# Shaping a minibinder against a tapeworm heat shock protein

The target is a heat shock cognate protein from *Echinococcus granulosus*, possibly a single domain of it. Its binding site is a mostly helical surface that mixes hydrophobic, polar and charged side chains.

Target sequence: MRNSIAIANDKGRLTEEEIEQIVNAAEKFKQADKKQKSRIEARIVLENCIFSIRRKMKEGEMKQKASEEATKDILTMCETTWKWINTDEDATKEDYDLKRTNLETLVSFLVATQNPHS

Starting minibinder: MSEETKEEKRKRKEKRFKKIAKKIVKYYDKMAKIYEEMDDGDPEDKKKIKELEEKIEKLAKELVKVARED

Folding the sequences together gives this model.
């Protein structure tokens, strides 16, 4: 917006078509910004999910419930997902959400089915 | 649905879920080994990671579908 002020000074008036083009460009920019914000939020939620799982494996109820094998598998998935977050260039909000859902689901499953007794 | 059919369906669903979950864990283990030994920017390692991620994504979607089956 600031960079374009000098262009709009012809005769001091904009045609109705020029006004519509400016409004449409602003709306496209607003939608792209919203999409990027939503993507960033999904990444942060996934990162927090990973931190929460790691903490629970160290000192929470999951530490006492999870077998050594389940703990190893869960921590491996957390570390691998973390590396993916930091190396992938094209992940979308949907990609982050699927990773989080899958991780949460697998953690619950592994804790429940890989008890020390099995 | 009979009571026996319902229980048999639940056991089959649980077995399918467990099988898919174990495959996903196995792919995460393979990815972890590649990351551990990976040279920065090695195109073949990046390709292997991408292929494993695609397999995990497909299985993760299948896992969700299995969890939602009645």
């Amino acid at each position: 917006m600031r960079n374009s002020i000098a262009i709009a000074n012809d005769k001091g008036r904009l045609t109705e078509e020029e006004i519509e083009q400016i409004v449409n460009a602003a709306e496209k920019f607003k939608q792209a910004d919203k999409k990027q914000k939503s993507r960033i939020e999904a990444r942060i939620v996934l990162e927090n999910c990973i931190f929460s799982i790691r903490r629970k494996m160290k000192e929470g109820e999951m530490k006492q419930k999870a077998s050594e094998e389940a703990t190893k598998d869960i921590l491996t998935m957390c570390e691998t997902t973390w590396k993916w977050i930091n190396t992938d260039e094209d992940a979308t909000k949907e990609d982050y959400d699927l990773k989080r859902t899958n991780l949460e689901t697998l953690v619950s499953f592994l804790v429940a089915t890989q008890n020390p007794h099995s | 649905m009979s009571e026996e059919t319902k229980e048999e369906k639940r056991k089959r669903k649980e077995k399918r879920f467990k099988k898919i979950a174990k495959k996903i864990v196995k792919y995460y283990d393979k990815m972890a080994k590649i990351y551990e030994e990976m040279d920065d920017g090695d195109p073949e390692d990046k390709k292997k990671i991408k292929e494993l991620e695609e397999k995990i994504e497909k299985l993760a979607k299948e896992l969700v579908k299995v969890a939602r089956e009645d």

All structures and outcomes here are computed predictions, and none is measured in an experiment. Each variant modifies the running best, initially the starting design. The binder has 70 residues, so higher residue numbers always belong to the target.

## 1. Ala60

Binder Ala60, in the second helix, rests against target Leu98 and Asn102. What does valine in its place do?

Prediction: It is expected to hurt greatly, and no reliable binding pose emerges. Valine branches close to the backbone, which may crowd this spot or strain the helix.

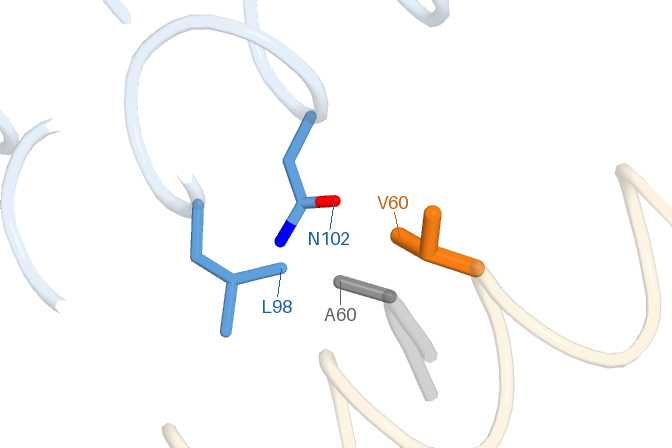
Valine (orange) in place of Ala60 (gray), with target Leu98 and Asn102 (blue). Here and below, any dashes link polar atoms that lie close in one sampled model; the discussion ignores those that don't recur across predictions.

## 2. Lys18, Val25 and Asp29

In the binder's first helix, Lys18 touches target Phe109, Val25 meets Asp73 and Leu110, and Asp29 lies near the similarly charged Asp73. What about leucine in place of Lys18, alanine in place of Val25 and serine in place of Asp29?

Prediction: The trio is expected to hurt badly, leaving the binder's placement uncertain. Lost bulk at position 25 may contribute, but the effects cannot be separated.

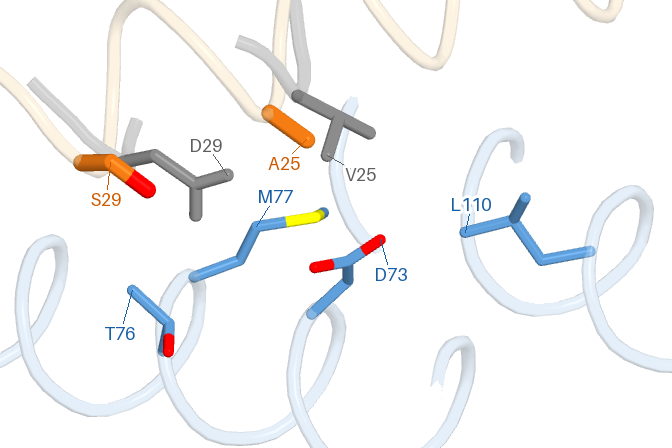
Alanine and serine in place of Val25 and Asp29, with target Asp73 and Leu110.

## 3. Met31

First-helix Met31 leans on target Thr80. How does asparagine fare in its place?

Prediction: It is expected to help, and becomes the running best. Asn31 only grazes Thr80, but binder Tyr35 gains a hydrogen bond to Thr87 and Glu57 reaches Leu98, while Val25 loses Leu110. The benefit may come from the binder settling differently.

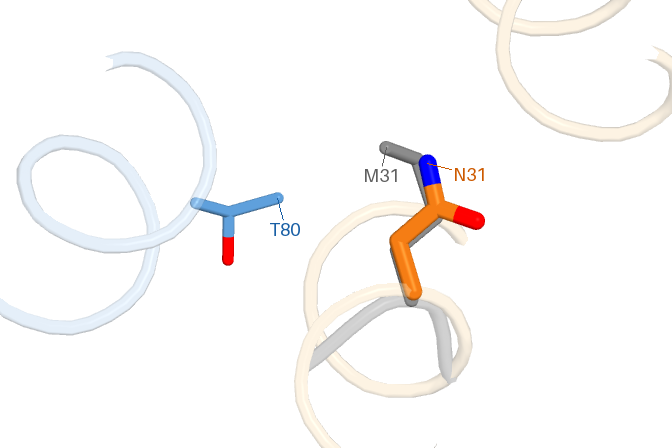
Asparagine in place of Met31, with target Thr80.

## 4. Val25

Val25 now contacts just target Asp73. What happens with isoleucine in its place?

Prediction: This is expected to help, and is carried forward. Ile25 keeps Asp73 and regains Leu110, though binder Glu57 leaves Leu98. The extra carbon probably improves hydrophobic packing.

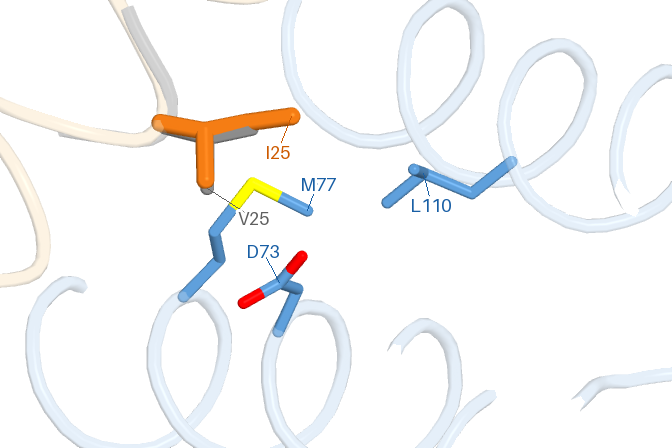
Isoleucine in place of Val25, with target Asp73, Met77 and Leu110.

## 5. Glu53

Second-helix Glu53 lies against target Trp84 and forms a salt bridge with Lys99. What does arginine in its place do?

Prediction: Arginine is expected to hurt severely, and yields no dependable complex. Its positive charge likely turns attraction to Lys99 into repulsion.

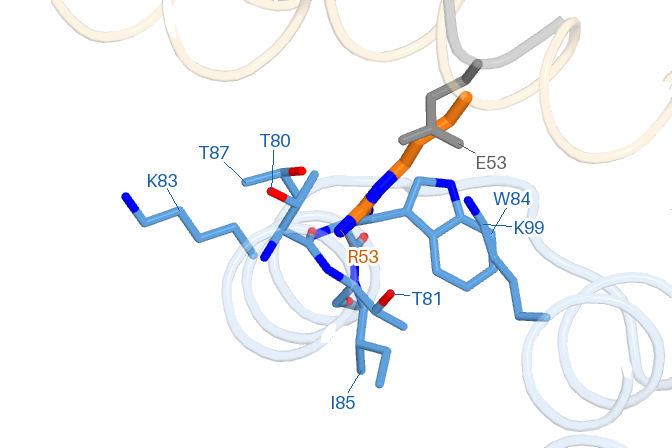
Arginine in place of Glu53, overlaid on the earlier pose, with target Trp84 and Lys99.

## 6. Tyr35

First-helix Tyr35 touches target Thr80 and Lys83 and hydrogen-bonds to Thr87. What about glutamate in its place?

Prediction: It is expected to hurt greatly, with the binding pose unresolved. Glutamate could in principle pair with Lys83, but probably cannot replace the ring's broad surface.

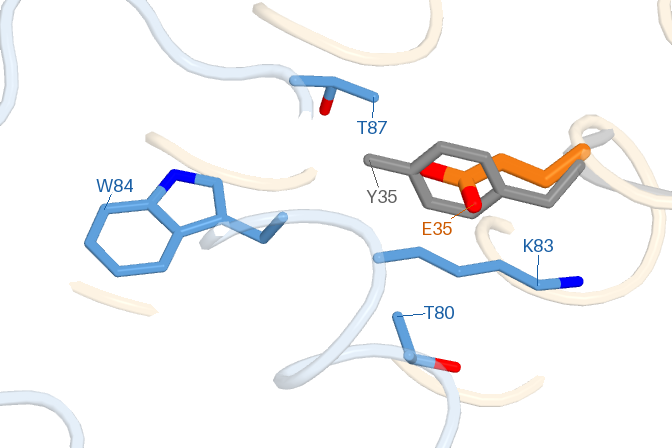
Glutamate in place of Tyr35, overlaid on the earlier pose, with target Thr80, Lys83 and Thr87.

## 7. Leu52

Second-helix Leu52 has no lasting contact with the target. Does lysine in its place matter?

Prediction: It is expected to help, and joins the running best. Lys52 makes no consistent contact either, so the interface does not explain the gain.

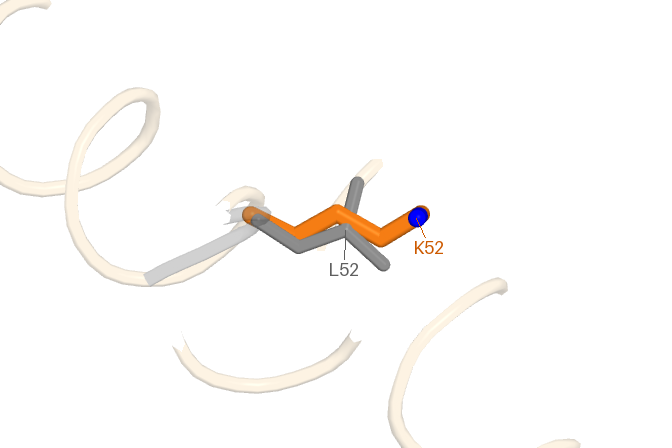
Lysine in place of Leu52, with no target residue close enough to draw.

## 8. Phe17, Ala32 and Glu57

In the first helix, Phe17 touches target Thr105 and Phe109, and Ala32 brushes Thr76 and Thr80. In the second, Glu57 sits near the likewise negative Asp95. What follows from glutamine in place of Phe17, leucine in place of Ala32 and asparagine in place of Glu57?

Prediction: Together they are expected to help, and all are kept. Gln17 retains only Phe109, Leu32 covers Glu79, Thr80 and Lys83, and Asn57 meets Leu98 and hydrogen-bonds to Asn102.

Elsewhere, binder Tyr28 gains a backbone hydrogen bond with Thr80, and Tyr35 reaches Trp84 but loses its bond to Thr87. Glu53 trades packing against Trp84 for a hydrogen bond, and Asp29 is no longer near Asp73. Fuller packing and less repulsion are plausible causes, though no single substitution can take the credit.

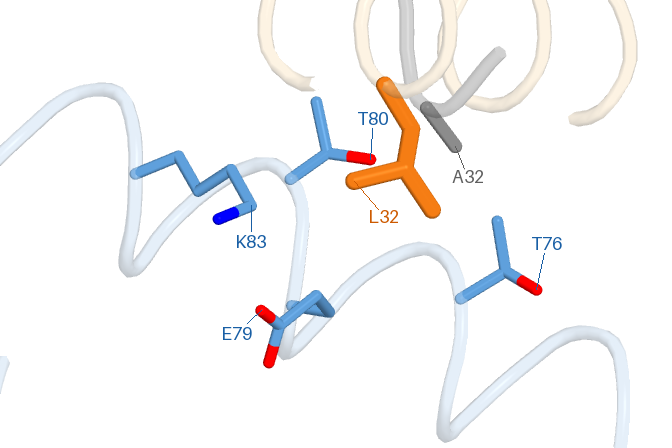
Leucine in place of Ala32, with target Glu79, Thr80 and Lys83.

## 9. Ala60

Ala60 now rests on target Asn102 alone. How does glutamine fare in its place?

Prediction: Little change is expected, and alanine stays. Gln60 hydrogen-bonds to the Asn102 backbone and binder Glu14 reaches Thr113, but Asn57 loses Leu98 and Leu63 loses Leu106. Since a longer side chain fits, valine's problem was probably shape.

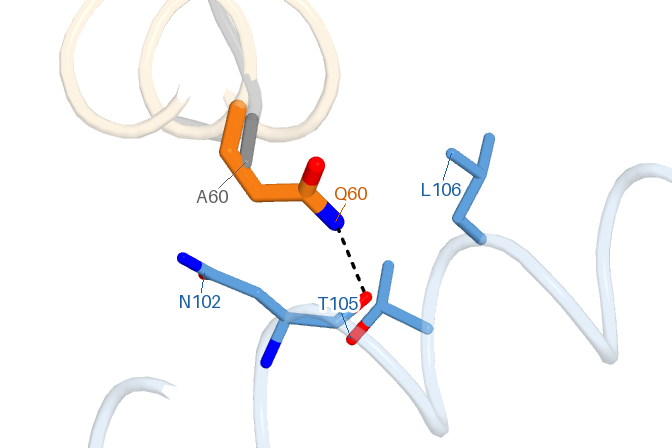
Glutamine in place of Ala60, with target Asn102, Thr105 and Leu106.

## 10. Glu36

First-helix Glu36 only skims target Lys83. What does asparagine in its place do?

Prediction: The effect is expected to be neutral, so the running best stands. Asn36 skims Lys83 too, while binder Leu63 loses Leu106. This position seems peripheral.

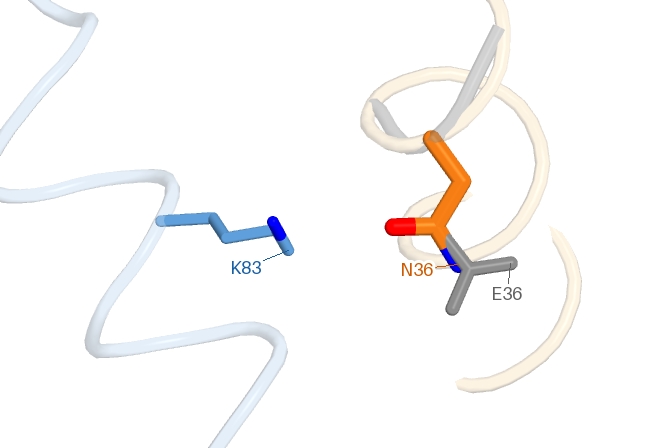
Asparagine in place of Glu36, with target Lys83.

## 11. Tyr28

First-helix Tyr28 lies against target Met77 and Thr80, with a backbone hydrogen bond to the latter. What about threonine in its place?

Prediction: Threonine is expected to hurt badly. It touches Thr76, Met77 and Thr80 without the hydrogen bond. Binder Leu32 loses Thr80 and Glu36 nears the negative Glu79, though Glu14 gains Thr113. A short, branched side chain probably cannot fill the ring's space.

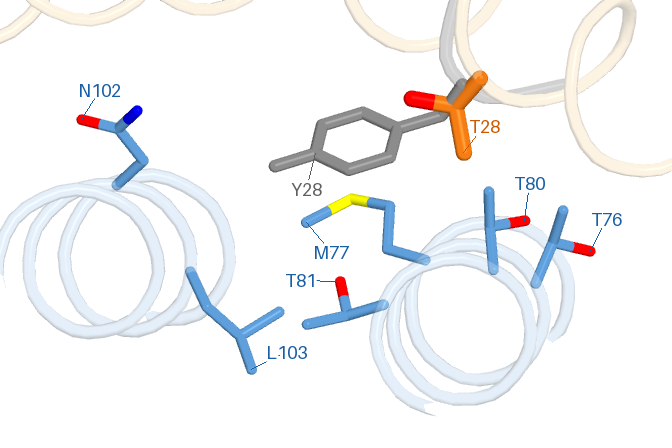
Threonine in place of Tyr28, with target Thr76, Met77 and Thr80.

## 12. Glu14, Tyr35 and Glu53

First-helix Glu14 grazes target Thr113, Tyr35 spans Thr80, Lys83, Trp84 and Thr87, and Glu53 bonds with Trp84 and Lys99. What happens with lysine in place of Glu14, valine in place of Tyr35 and asparagine in place of Glu53?

Prediction: The combination is expected to hurt severely, and the binder cannot be placed reliably. Losing the ring, the salt bridge or both may be responsible.

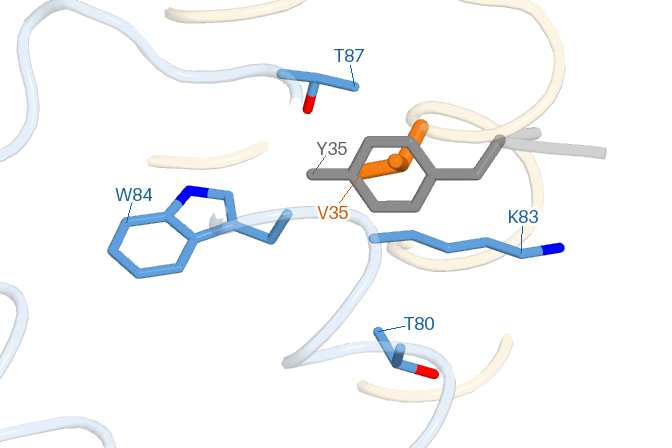
Valine in place of Tyr35, with target Thr80, Lys83, Trp84 and Thr87.

## 13. Glu53

Glu53 hydrogen-bonds to target Trp84 and pairs with Lys99. How does aspartate fare in its place?

Prediction: It is expected to do about as well, and glutamate stays. Asp53 keeps only the salt bridge, suggesting that charge matters more than the bond to Trp84.

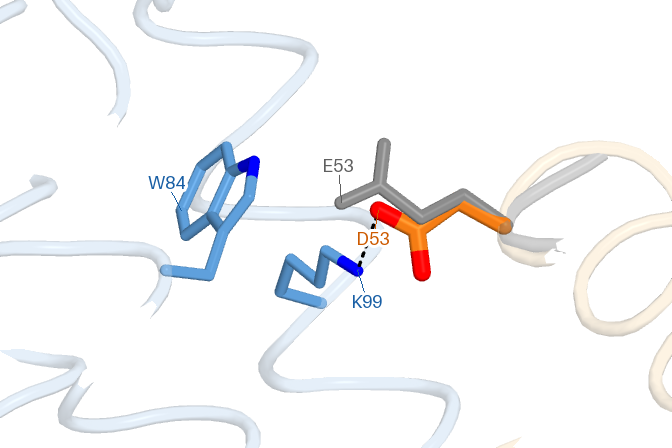
Aspartate in place of Glu53, with target Trp84 and Lys99.

## 14. Ile25

Ile25 contacts target Asp73 and Leu110. What does lysine in its place do?

Prediction: Lysine is expected to hurt. It forms a salt bridge with Asp73 but gives up Leu110, while binder Leu63 loses Leu106 and Glu36 approaches Glu79. Hydrophobic contact appears worth more here than a charge pair.

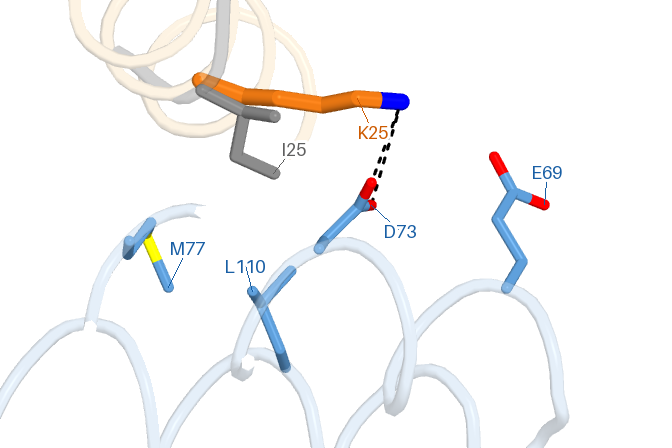
Lysine in place of Ile25, with target Asp73 and Leu110.

## 15. Leu63

Second-helix Leu63 meets target Leu106. What about proline in its place?

Prediction: This is expected to hurt. Pro63 has no stable contact with the target and, lacking a backbone amide hydrogen, may also disrupt the helix.

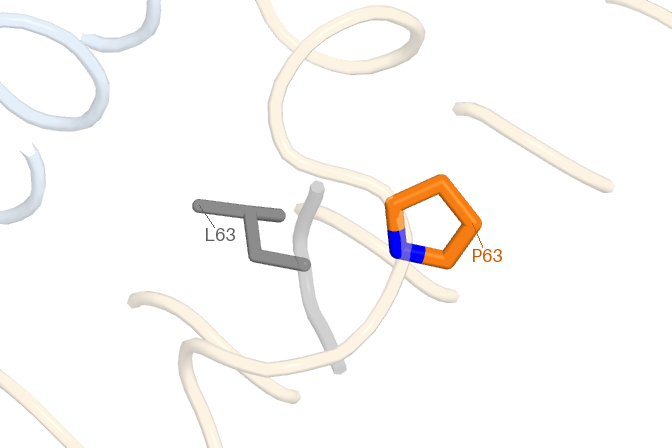
Proline in place of Leu63, with the old binder overlaid on the new pose and no target residue close enough to draw.

## 16. Glu14, Leu32 and Glu53

Glu14 brushes target Thr113, Leu32 covers Glu79, Thr80 and Lys83, and Glu53 engages Trp84 and Lys99. What follows from glutamine in place of Glu14, phenylalanine in place of Leu32 and lysine in place of Glu53?

Prediction: The set is expected to hurt greatly, giving no trustworthy pose. A positive charge facing Lys99 is again a suspect, though the other substitutions may contribute.

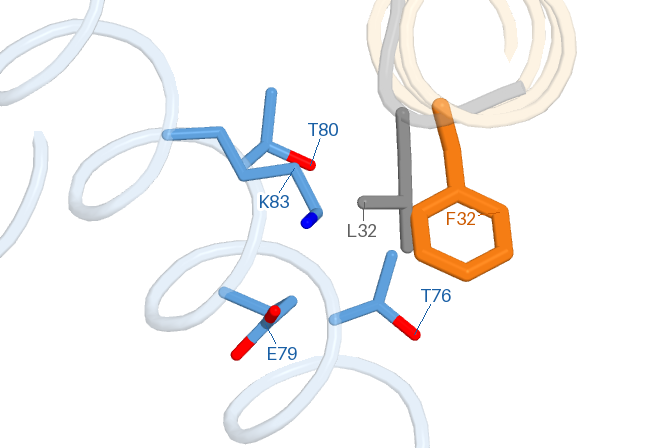
Phenylalanine in place of Leu32, overlaid on the earlier pose, with target Glu79, Thr80 and Lys83.

## 17. Tyr28

Tyr28 touches target Met77 and Thr80 and makes a backbone hydrogen bond with Thr80. How does methionine fare in its place?

Prediction: Methionine is expected to hurt. It preserves those contacts, but binder Tyr35 loses Thr80, Leu63 loses Leu106, and Glu53 swaps its Trp84 hydrogen bond for packing. Glu14 gains Thr113, and Lys46 pairs with Glu89. The rigid ring may seat the binder better than a flexible chain.

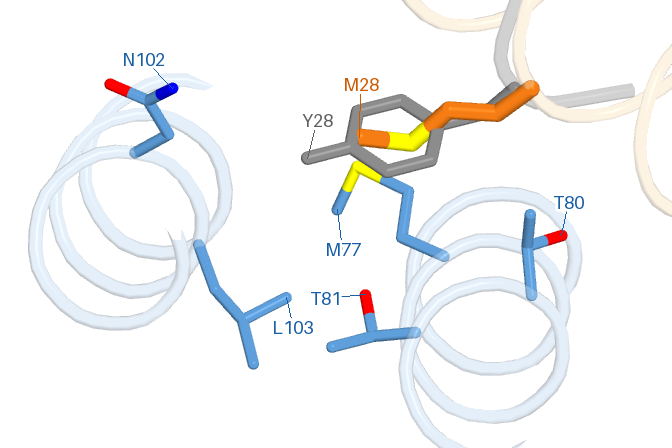
Methionine in place of Tyr28, with target Met77 and Thr80.

## 18. Lys18

Lys18 lies against target Phe109. What does serine in its place do?

Prediction: No real difference is expected, and lysine stays. Ser18 hardly reaches Phe109, but binder Gln17 and Ala21 may cover that ring well enough.

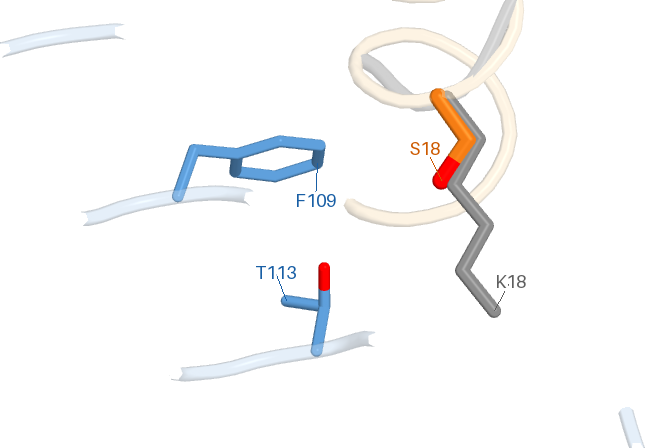
Serine in place of Lys18, with target Phe109 and Thr113.

## What this target wants

The best design overall is variant 8, predicted to be far better than the start, with a confidently modelled interface. It carries Gln17, Ile25, Asn31, Leu32, Lys52 and Asn57.

Final sequence: MSEETKEEKRKRKEKRQKKIAKKIIKYYDKNLKIYEEMDDGDPEDKKKIKEKEEKINKLAKELVKVARED

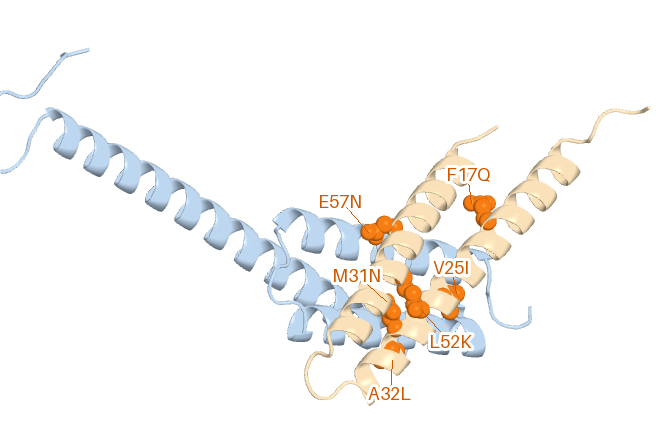
The final complex, with the target pale blue, the binder pale orange and the substituted side chains as orange spheres.

Along the binder's first helix, the predictions favor tyrosines at 28 and 35, covering the target from Met77 to Thr87, and isoleucine at 25, reaching Leu110. Leu32 adds packing between the tyrosines, although its benefit is seen only in combination. Positions 17, 18 and 21 cover Phe109, with 18 tolerating a smaller side chain.

Along the second helix, they favor an acidic residue at 53 facing Lys99, alanine or glutamine at 60 beside Asn102, and leucine at 63 against Leu106. Neutral Asn57 appears to suit Leu98 and Asn102, again as part of a combination. Asn31 and Lys52 are favored despite making little or no contact.

The predictions argue against replacing either interface tyrosine with the non-aromatic residues tried, and against a positive charge at 25 or 53, valine at 60 or proline at 63.